# Editing a nanobody against a viral adenosylmethionine decarboxylase

The nanobody covers a largely helical surface of adenosylmethionine decarboxylase from an unclassified Prasinovirus, where a phenylalanine and several isoleucines lie among charged side chains. All structures and outcomes here come from computation, not from experiment.

Target: MKHLIGLLEDCEIKTIQELDERMTRVAKFCEFTVVSQAFHQFEPFGATGVLVLAESHFSAHTYPEHRKVYLDVFCCSADFDPKKCAKIIEIIFGGKLEWQVVIR

Starting nanobody: QVQLVESGGGLVQAGGSLRLSCAASGSSFVLHAMGWYRQAPGKERELVAAIGRSGGSTYYADSVKGRFTISRDNAKNTVYLQMNSLKPEDTAVYYCAAHLYSTPYLYWGQGTQVTVSS

Here is the predicted structure of the unmutated complex.
């Protein structure tokens, strides 16, 4: 199974609403099926969240004070294309994604 | 509240070119990411190309790299797909899709048929 892990540079996300919108847009563009979600708001700002996918998860944790987002996409589908997913994340979140794939 | 309308599909011989257009219309909207998907009979829909709001960030499926070019005109709320060196395996219904800034919902067009004959 392929596990995309990544760090977005130059991306400032402060709130649950911002993170949810971006993560959900990536999921729809990549045609992942979202079955549930959980988010937490940090003070004064910053958020962490998980989208539960039909076949795995997509998680992200933001550090807006450093303009960074740490994220991962773990997908059990044989059709999962991490390179495609990484490009869509950059298109939708903005910033520059440094990423790698771990085979698990 | 937004409608996406594709145009430019049709029948073309292998090696030929087509330019697809997708215009968005409606009230009070701003487009975010846009893309082109295709679905051949009996196959799952696949993302062919995608483009961010600024036009600089793009994605292409490996099967179309170097042959297809996505572009957008934000003043016209239109995304384009220039398809060159067409092959019979490019035969599919091509769908335009877009996000708005106001909602995470992905809007879809009705699709336009592209048929490439040998």
């Amino acid at each position: 199974m392929k596990h995309l892990i990544g760090l977005l540079e130059d991306c400032e996300i402060k709130t649950i609403q911002e993170l949810d919108e971006r993560m959900t847009r990536v999921a729809k563009f990549c045609e992942f099926t979202v079955v549930s979600q959980a988010f937490h708001q940090f003070e004064p700002f910053g958020a962490t969240g998980v989208l539960v996918l039909a076949e795995s998860h997509f998680s992200a944790h933001t550090y807006p004070e450093h303009r960074k987002v740490y994220l991962d996409v773990f997908c059990c589908s044989a059709d999962f294309d991490p390179k495609k997913c990484a490009k869509i994340i950059e298109i939708i979140f903005g910033g520059k994604l440094e990423w790698q794939v771990v085979i698990r | 509240q937004v409608q996406l309308v594709e145009s430019g599909g049709g029948l073309v011989q292998a090696g030929g070119s087509l330019r697809l257009s997708c215009a968005a219309s409606g009230s009070s909207f701003v487009l975010h990411a846009m893309g082109w998907y295709r679905q051949a009979p009996g196959k799952e829909r696949e993302l062919v190309a995608a483009i961010g709001r600024s036009g600089g960030s793009t994605y292409y499926a490996d099967s179309v790299k170097g042959r297809f070019t996505i572009s957008r005109d934000n003043a016209k709320n239109t995304v384009y797909l220039q398809m060159n060196s067409l092959k019979p395996e490019d035969t599919a219904v091509y769908y335009c899709a877009a996000h708005l800034y106001s909602t995470p919902y992905l809007y879809w067009g009705q699709g336009t048929q592209v048929t490439v004959s040998s």

Residues are numbered sequentially along each chain, without an antibody numbering scheme. At the start, the binder's CDR3 loop lies against the target's Thr24, Arg25 and Phe29, while CDR2 meets Lys84 and Lys87. Each mutant is compared with the parent, the highest-ranking design so far.

## 1. What does Ala33→Pro do in CDR1?

The binder's Ala33 rests against the target's Phe29. With proline, predicted binding is sharply reduced, and no reliable pose emerges. Proline restricts the backbone and removes its amide hydrogen, which may disturb this loop.

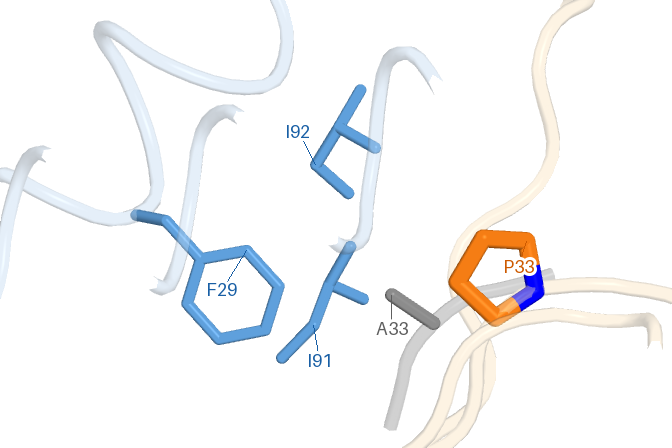
Ala33→Pro near the target's Phe29, Ile91 and Ile92, with the old side chain gray, the new one orange and target residues blue. Throughout, dashed lines are the polar contacts of just the one model drawn; the discussion ignores those that don't recur across predictions.

## 2. How does Met34→Ala fare?

Met34 in CDR1 only grazes the target's Phe29. Computed binding goes up, and this mutant becomes the parent. Alanine is just as marginal a contact, and the binder's His32 stops packing against the target's Ile92. The contacts do not explain the gain.

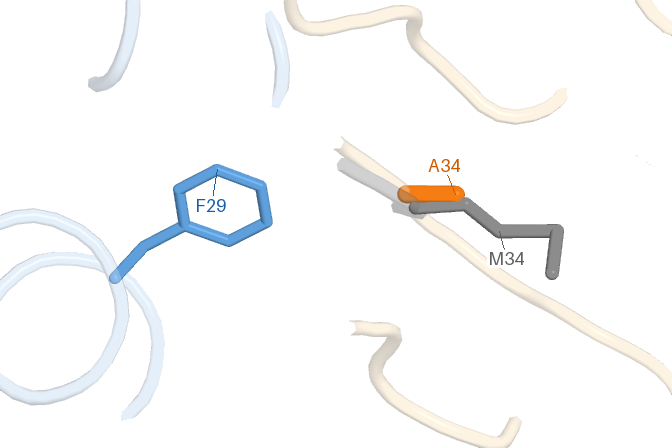
Met34→Ala beside the target's Phe29.

## 3. What follows from Gly52→Lys?

Gly52 in CDR2 makes faint contact with the target's Ile91. The mutant ranks far lower and has no dependable placement on the target. A long, charged side chain may not fit where glycine has none.

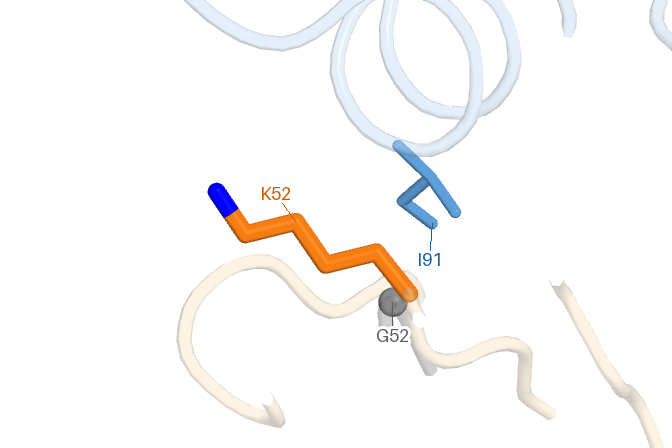
Gly52→Lys beside the target's Ile91.

## 4. What does Pro104→Thr change in CDR3?

The parent's Pro104 only brushes the target's Thr24, Arg25 and Lys28. Predicted binding is improved, and the edit is carried forward. Threonine packs against the target's Glu21, Thr24 and Arg25, perhaps because a freer backbone lets the loop settle onto that helix.

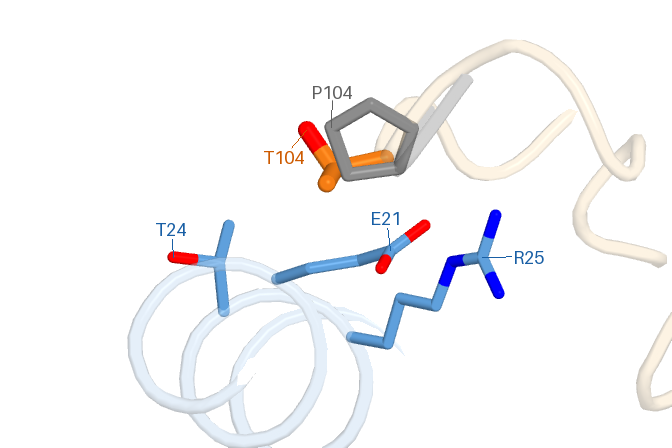
Pro104→Thr with the target's Glu21, Thr24 and Arg25.

## 5. How does Tyr59→Asp affect CDR2?

The binder's Tyr59 lies against the target's Lys84 and Lys87. The predicted effect is strongly negative, with no trustworthy pose. Although an acid might seem suited to lysines, their long hydrocarbon stems probably favor a broad ring to pack against.

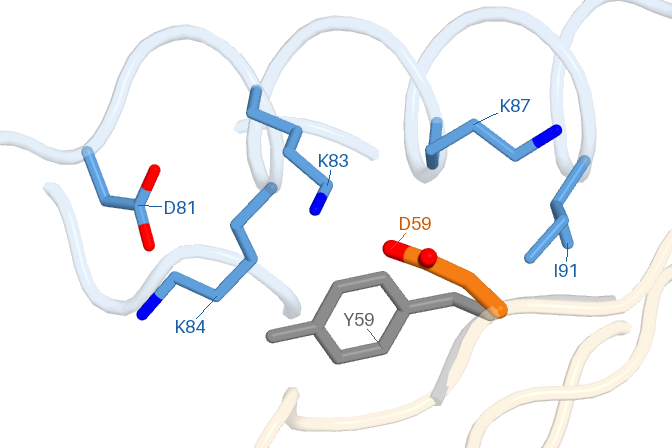
Tyr59→Asp, laid onto the parent's pose, with the target's Asp81, Lys83, Lys84, Lys87 and Ile91.

## 6. What comes of Ser57→Met?

Ser57 in CDR2 sits against the target's Ile91. The mutant is a much poorer predicted binder. Methionine still touches Ile91, but the binder's Ala50 loses contact with the target's Phe29. The longer side chain may push CDR2 out of position.

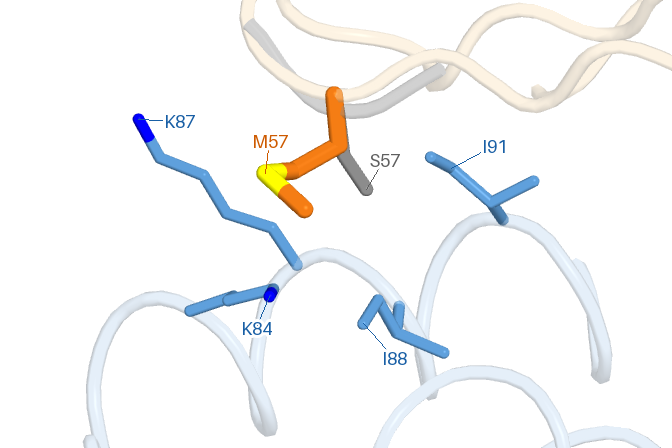
Ser57→Met, with the parent laid onto the new pose, near the target's Lys84, Lys87, Ile88 and Ile91.

## 7. And Gly52→Tyr?

This edit puts a ring on the binder glycine that skims the target's Ile91. Computed binding drops steeply, and again no pose is reliable. Since lysine and tyrosine fare alike, the likely problem is bulk, or a backbone shape that needs glycine.

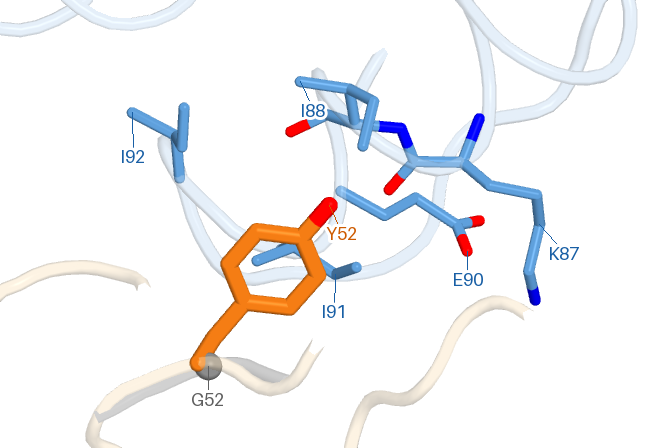
Gly52→Tyr, laid onto the parent's pose, with the target's Lys87, Ile88, Glu90, Ile91 and Ile92.

## 8. What happens with Thr104→Glu?

The parent's Thr104 contacts the target's Glu21, Thr24 and Arg25. The mutant ranks lower. Glutamate keeps only Thr24, and the salt bridge from the binder's Asp62 to the target's Lys83 disappears. The target's acidic Asp20 and Glu21 may repel the added negative charge.

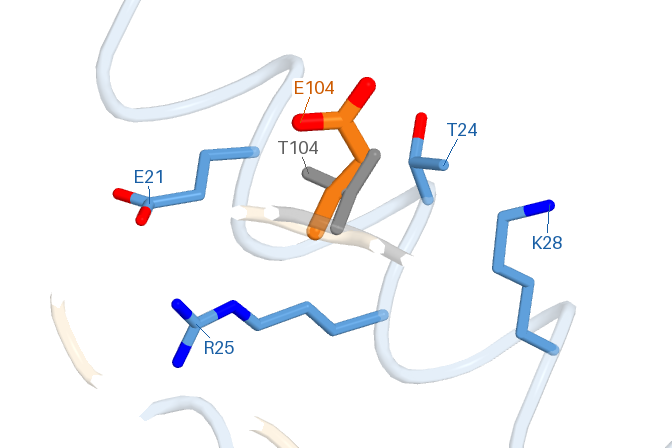
Thr104→Glu with the target's Glu21, Thr24, Arg25 and Lys28.

## 9. Where does His32→Tyr lead?

In the parent, His32 of CDR1 packs against the target's Arg25 and hydrogen-bonds to it. Predicted binding is essentially unchanged, so the parent stays. Tyrosine touches Arg25 and Ile92 and hydrogen-bonds to the Ile92 backbone, while the binder's Arg53 comes near the target's like-charged Arg22. Gains and losses may cancel.

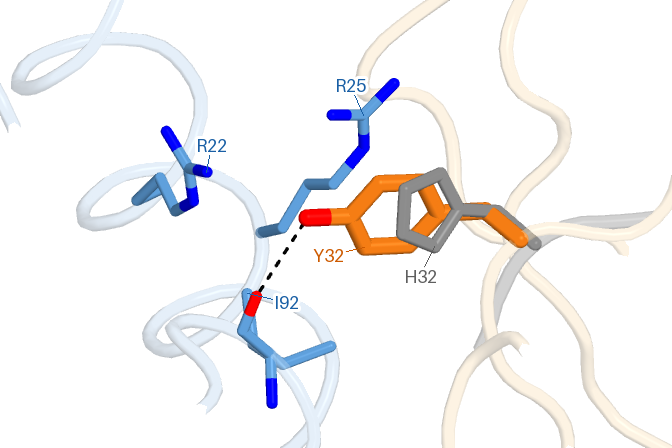
His32→Tyr with the target's Arg22, Arg25 and Ile92.

## 10. What about His32→Asp?

The same binder histidine, hydrogen-bonded to the target's Arg25, now becomes an acid. The predicted effect is positive, making this the new parent. Aspartate forms a salt bridge with Arg25, a pairing unavailable to histidine or tyrosine. That apparently outweighs two costs: the binder's Tyr101 loses its backbone hydrogen bond to Arg25, and its Arg53 now lies near that same positive charge.

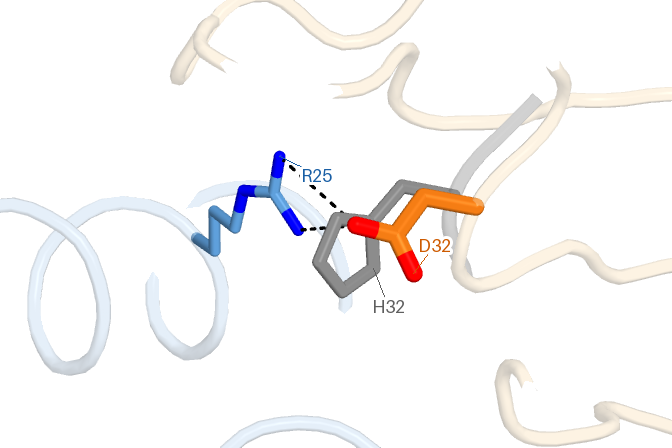
His32→Asp beside the target's Arg25.

## 11. How does Leu100→Phe compare?

Leu100 in CDR3 hydrogen-bonds to the target's Arg25 through its own backbone. The mutant ranks about level with the parent and is not kept. Phenylalanine retains that bond, which needs no particular side chain. Nearby, the binder's Asp32 gains packing on Arg25, while His99 loses a hydrogen bond to it and Thr104 loses packing.

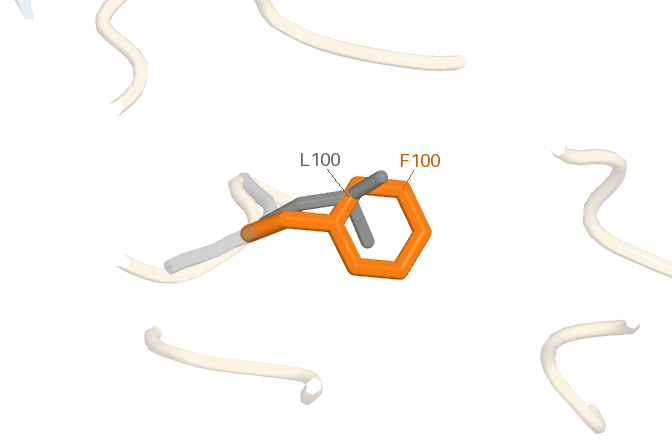
Leu100→Phe, with no target residue close enough to be drawn.

## 12. What does Leu100→Tyr do?

Tyrosine replaces the same binder leucine, whose backbone meets the target's Arg25. Computed binding hardly moves, and leucine stays. The backbone bond survives, with the same losses at the binder's His99 and Thr104. Neither ring finds a contact, suggesting that this side chain points away from the target.

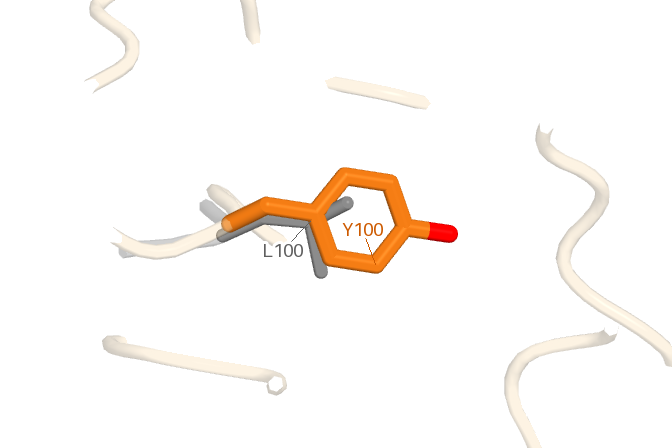
Leu100→Tyr, with no target residue within drawing range.

## 13. What is the effect of Tyr59→Met?

Here the binder ring lying on the target's Lys84 and Lys87 gives way to a flexible, nonpolar chain. Predicted binding is greatly reduced. The pose shifts, methionine meets the target's Phe29 instead, and the binder's Leu47 leaves Lys84. Together with the aspartate mutant, this suggests that tyrosine's flat ring helps position the nanobody.

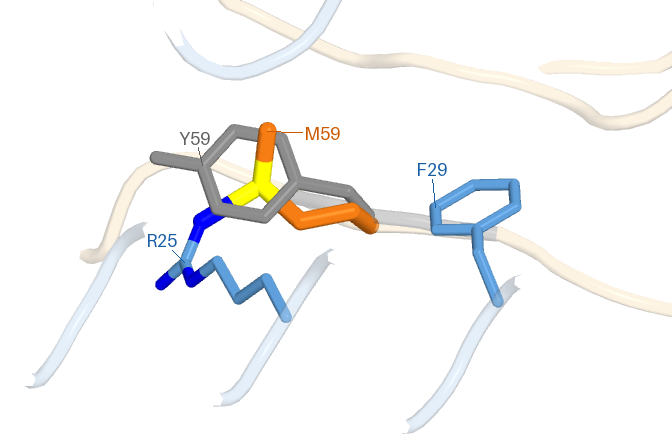
Tyr59→Met, with the parent laid onto the new pose, near the target's Arg25 and Phe29.

## 14. How does Thr104→Lys turn out?

The binder's Thr104, against the target's Glu21, Thr24 and Arg25, now becomes a base. The predicted effect is neutral, and threonine is retained. Lysine forms a salt bridge with the target's Asp20 and touches Thr24, but gives up Glu21 and Arg25. This acidic edge seems to accept positive charge better than negative, though the bridge may merely offset lost packing.

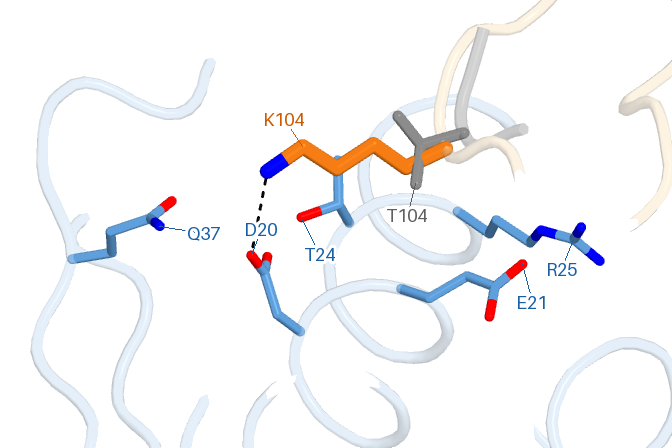
Thr104→Lys with the target's Asp20, Glu21, Thr24, Arg25 and Gln37.

## 15. What results from His99→Phe?

His99 in CDR3 packs against the target's Arg25 and Phe29 and hydrogen-bonds to the Arg25 backbone. The mutant is a better predicted binder and becomes the parent. Phenylalanine cannot make that bond, but touches the target's Arg25, Lys28, Phe29 and Ile92. A nonpolar ring probably suits these hydrophobic groups and hydrocarbon stems.

The neighbors also adjust. The binder's Ala33 gains contact with Phe29 as Leu47 and Ala50 lose it, and Thr104 trades packing on Arg25 for a backbone hydrogen bond to Lys28.

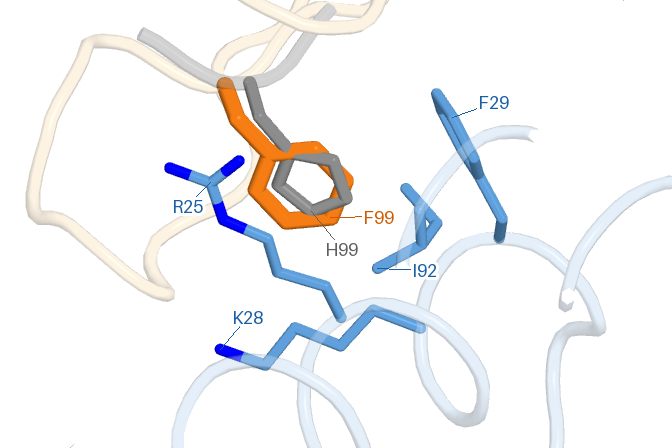
His99→Phe with the target's Arg25, Lys28, Phe29 and Ile92.

## 16. What does Ala33→Pro do in this parent?

The binder's Ala33 again rests on the target's Phe29, now with different neighbors. Computed binding goes down, so alanine stays. This time there is a pose, with proline against the target's Ile91 and Ile92. The binder's Asp32 exchanges its Arg25 salt bridge for a backbone hydrogen bond, and Phe99 loses Ile92. Both proline mutants are consistent with a distorted CDR1.

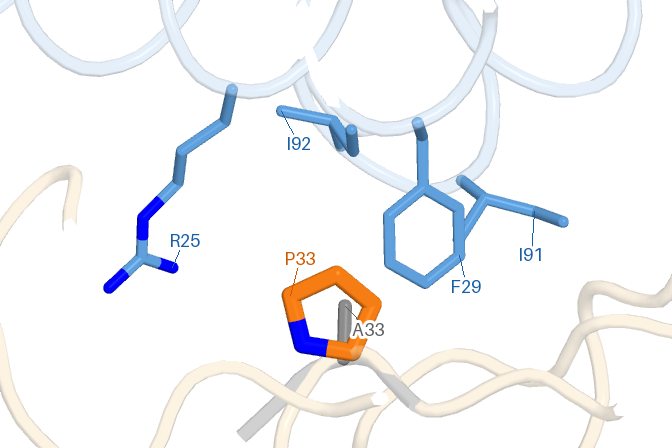
Ala33→Pro with the target's Arg25, Phe29, Ile91 and Ile92.

## 17. How does Ser57→Thr play out?

The binder's Ser57, against the target's Ile91, gains a methyl group. Predicted binding is about the same, and the edit is not kept. Threonine touches the target's Glu90 as well as Ile91. The position seems to have room for this small addition, though not for methionine.

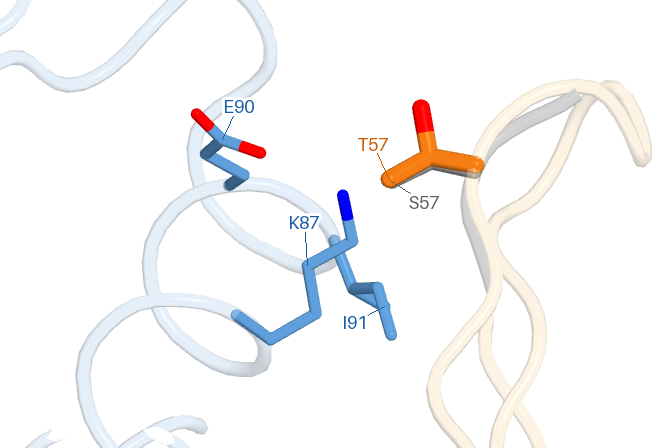
Ser57→Thr with the target's Lys87, Glu90 and Ile91.

## What does this target want from a binder?

The best design carries His32→Asp/Met34→Ala/His99→Phe/Pro104→Thr. It is a far better predicted binder than the starting nanobody, and its interface is modelled with confidence.

Final nanobody: QVQLVESGGGLVQAGGSLRLSCAASGSSFVLDAAGWYRQAPGKERELVAAIGRSGGSTYYADSVKGRFTISRDNAKNTVYLQMNSLKPEDTAVYYCAAFLYSTTYLYWGQGTQVTVSS

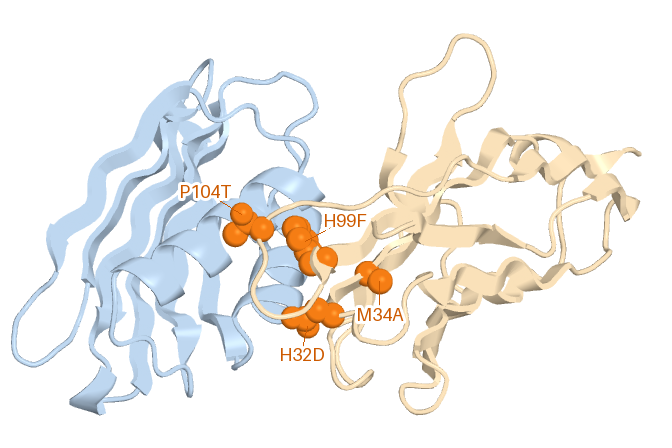
The final complex, with the target pale blue, the binder pale orange and side chains that differ from the start as orange spheres.

The predictions favor a binder that surrounds the target's Arg25 and Phe29. That means an acid at binder position 32 to pair with Arg25, and a nonpolar ring at 99 reaching Phe29 and Ile92. Binder positions 100 and 103 hydrogen-bond to Arg25 through the backbone, and 100 accepts leucine or an aromatic ring. Threonine or lysine suits 104, while alanine is favored over methionine at 34 for reasons the contacts leave open.

On the other helix, the predictions favor the binder's Tyr59 against the target's Lys84 and Lys87, with Gly52 and a small residue at 57 beside Ile91. The modelled interface also retains salt bridges from the binder's Arg45 and Asp62 to the target's Glu31 and Lys83, respectively, though no mutant tests them directly.

In the binder, the predictions argue against proline at 33, bulk at 52, a long side chain at 57, loss of the ring at 59 and an acid at 104.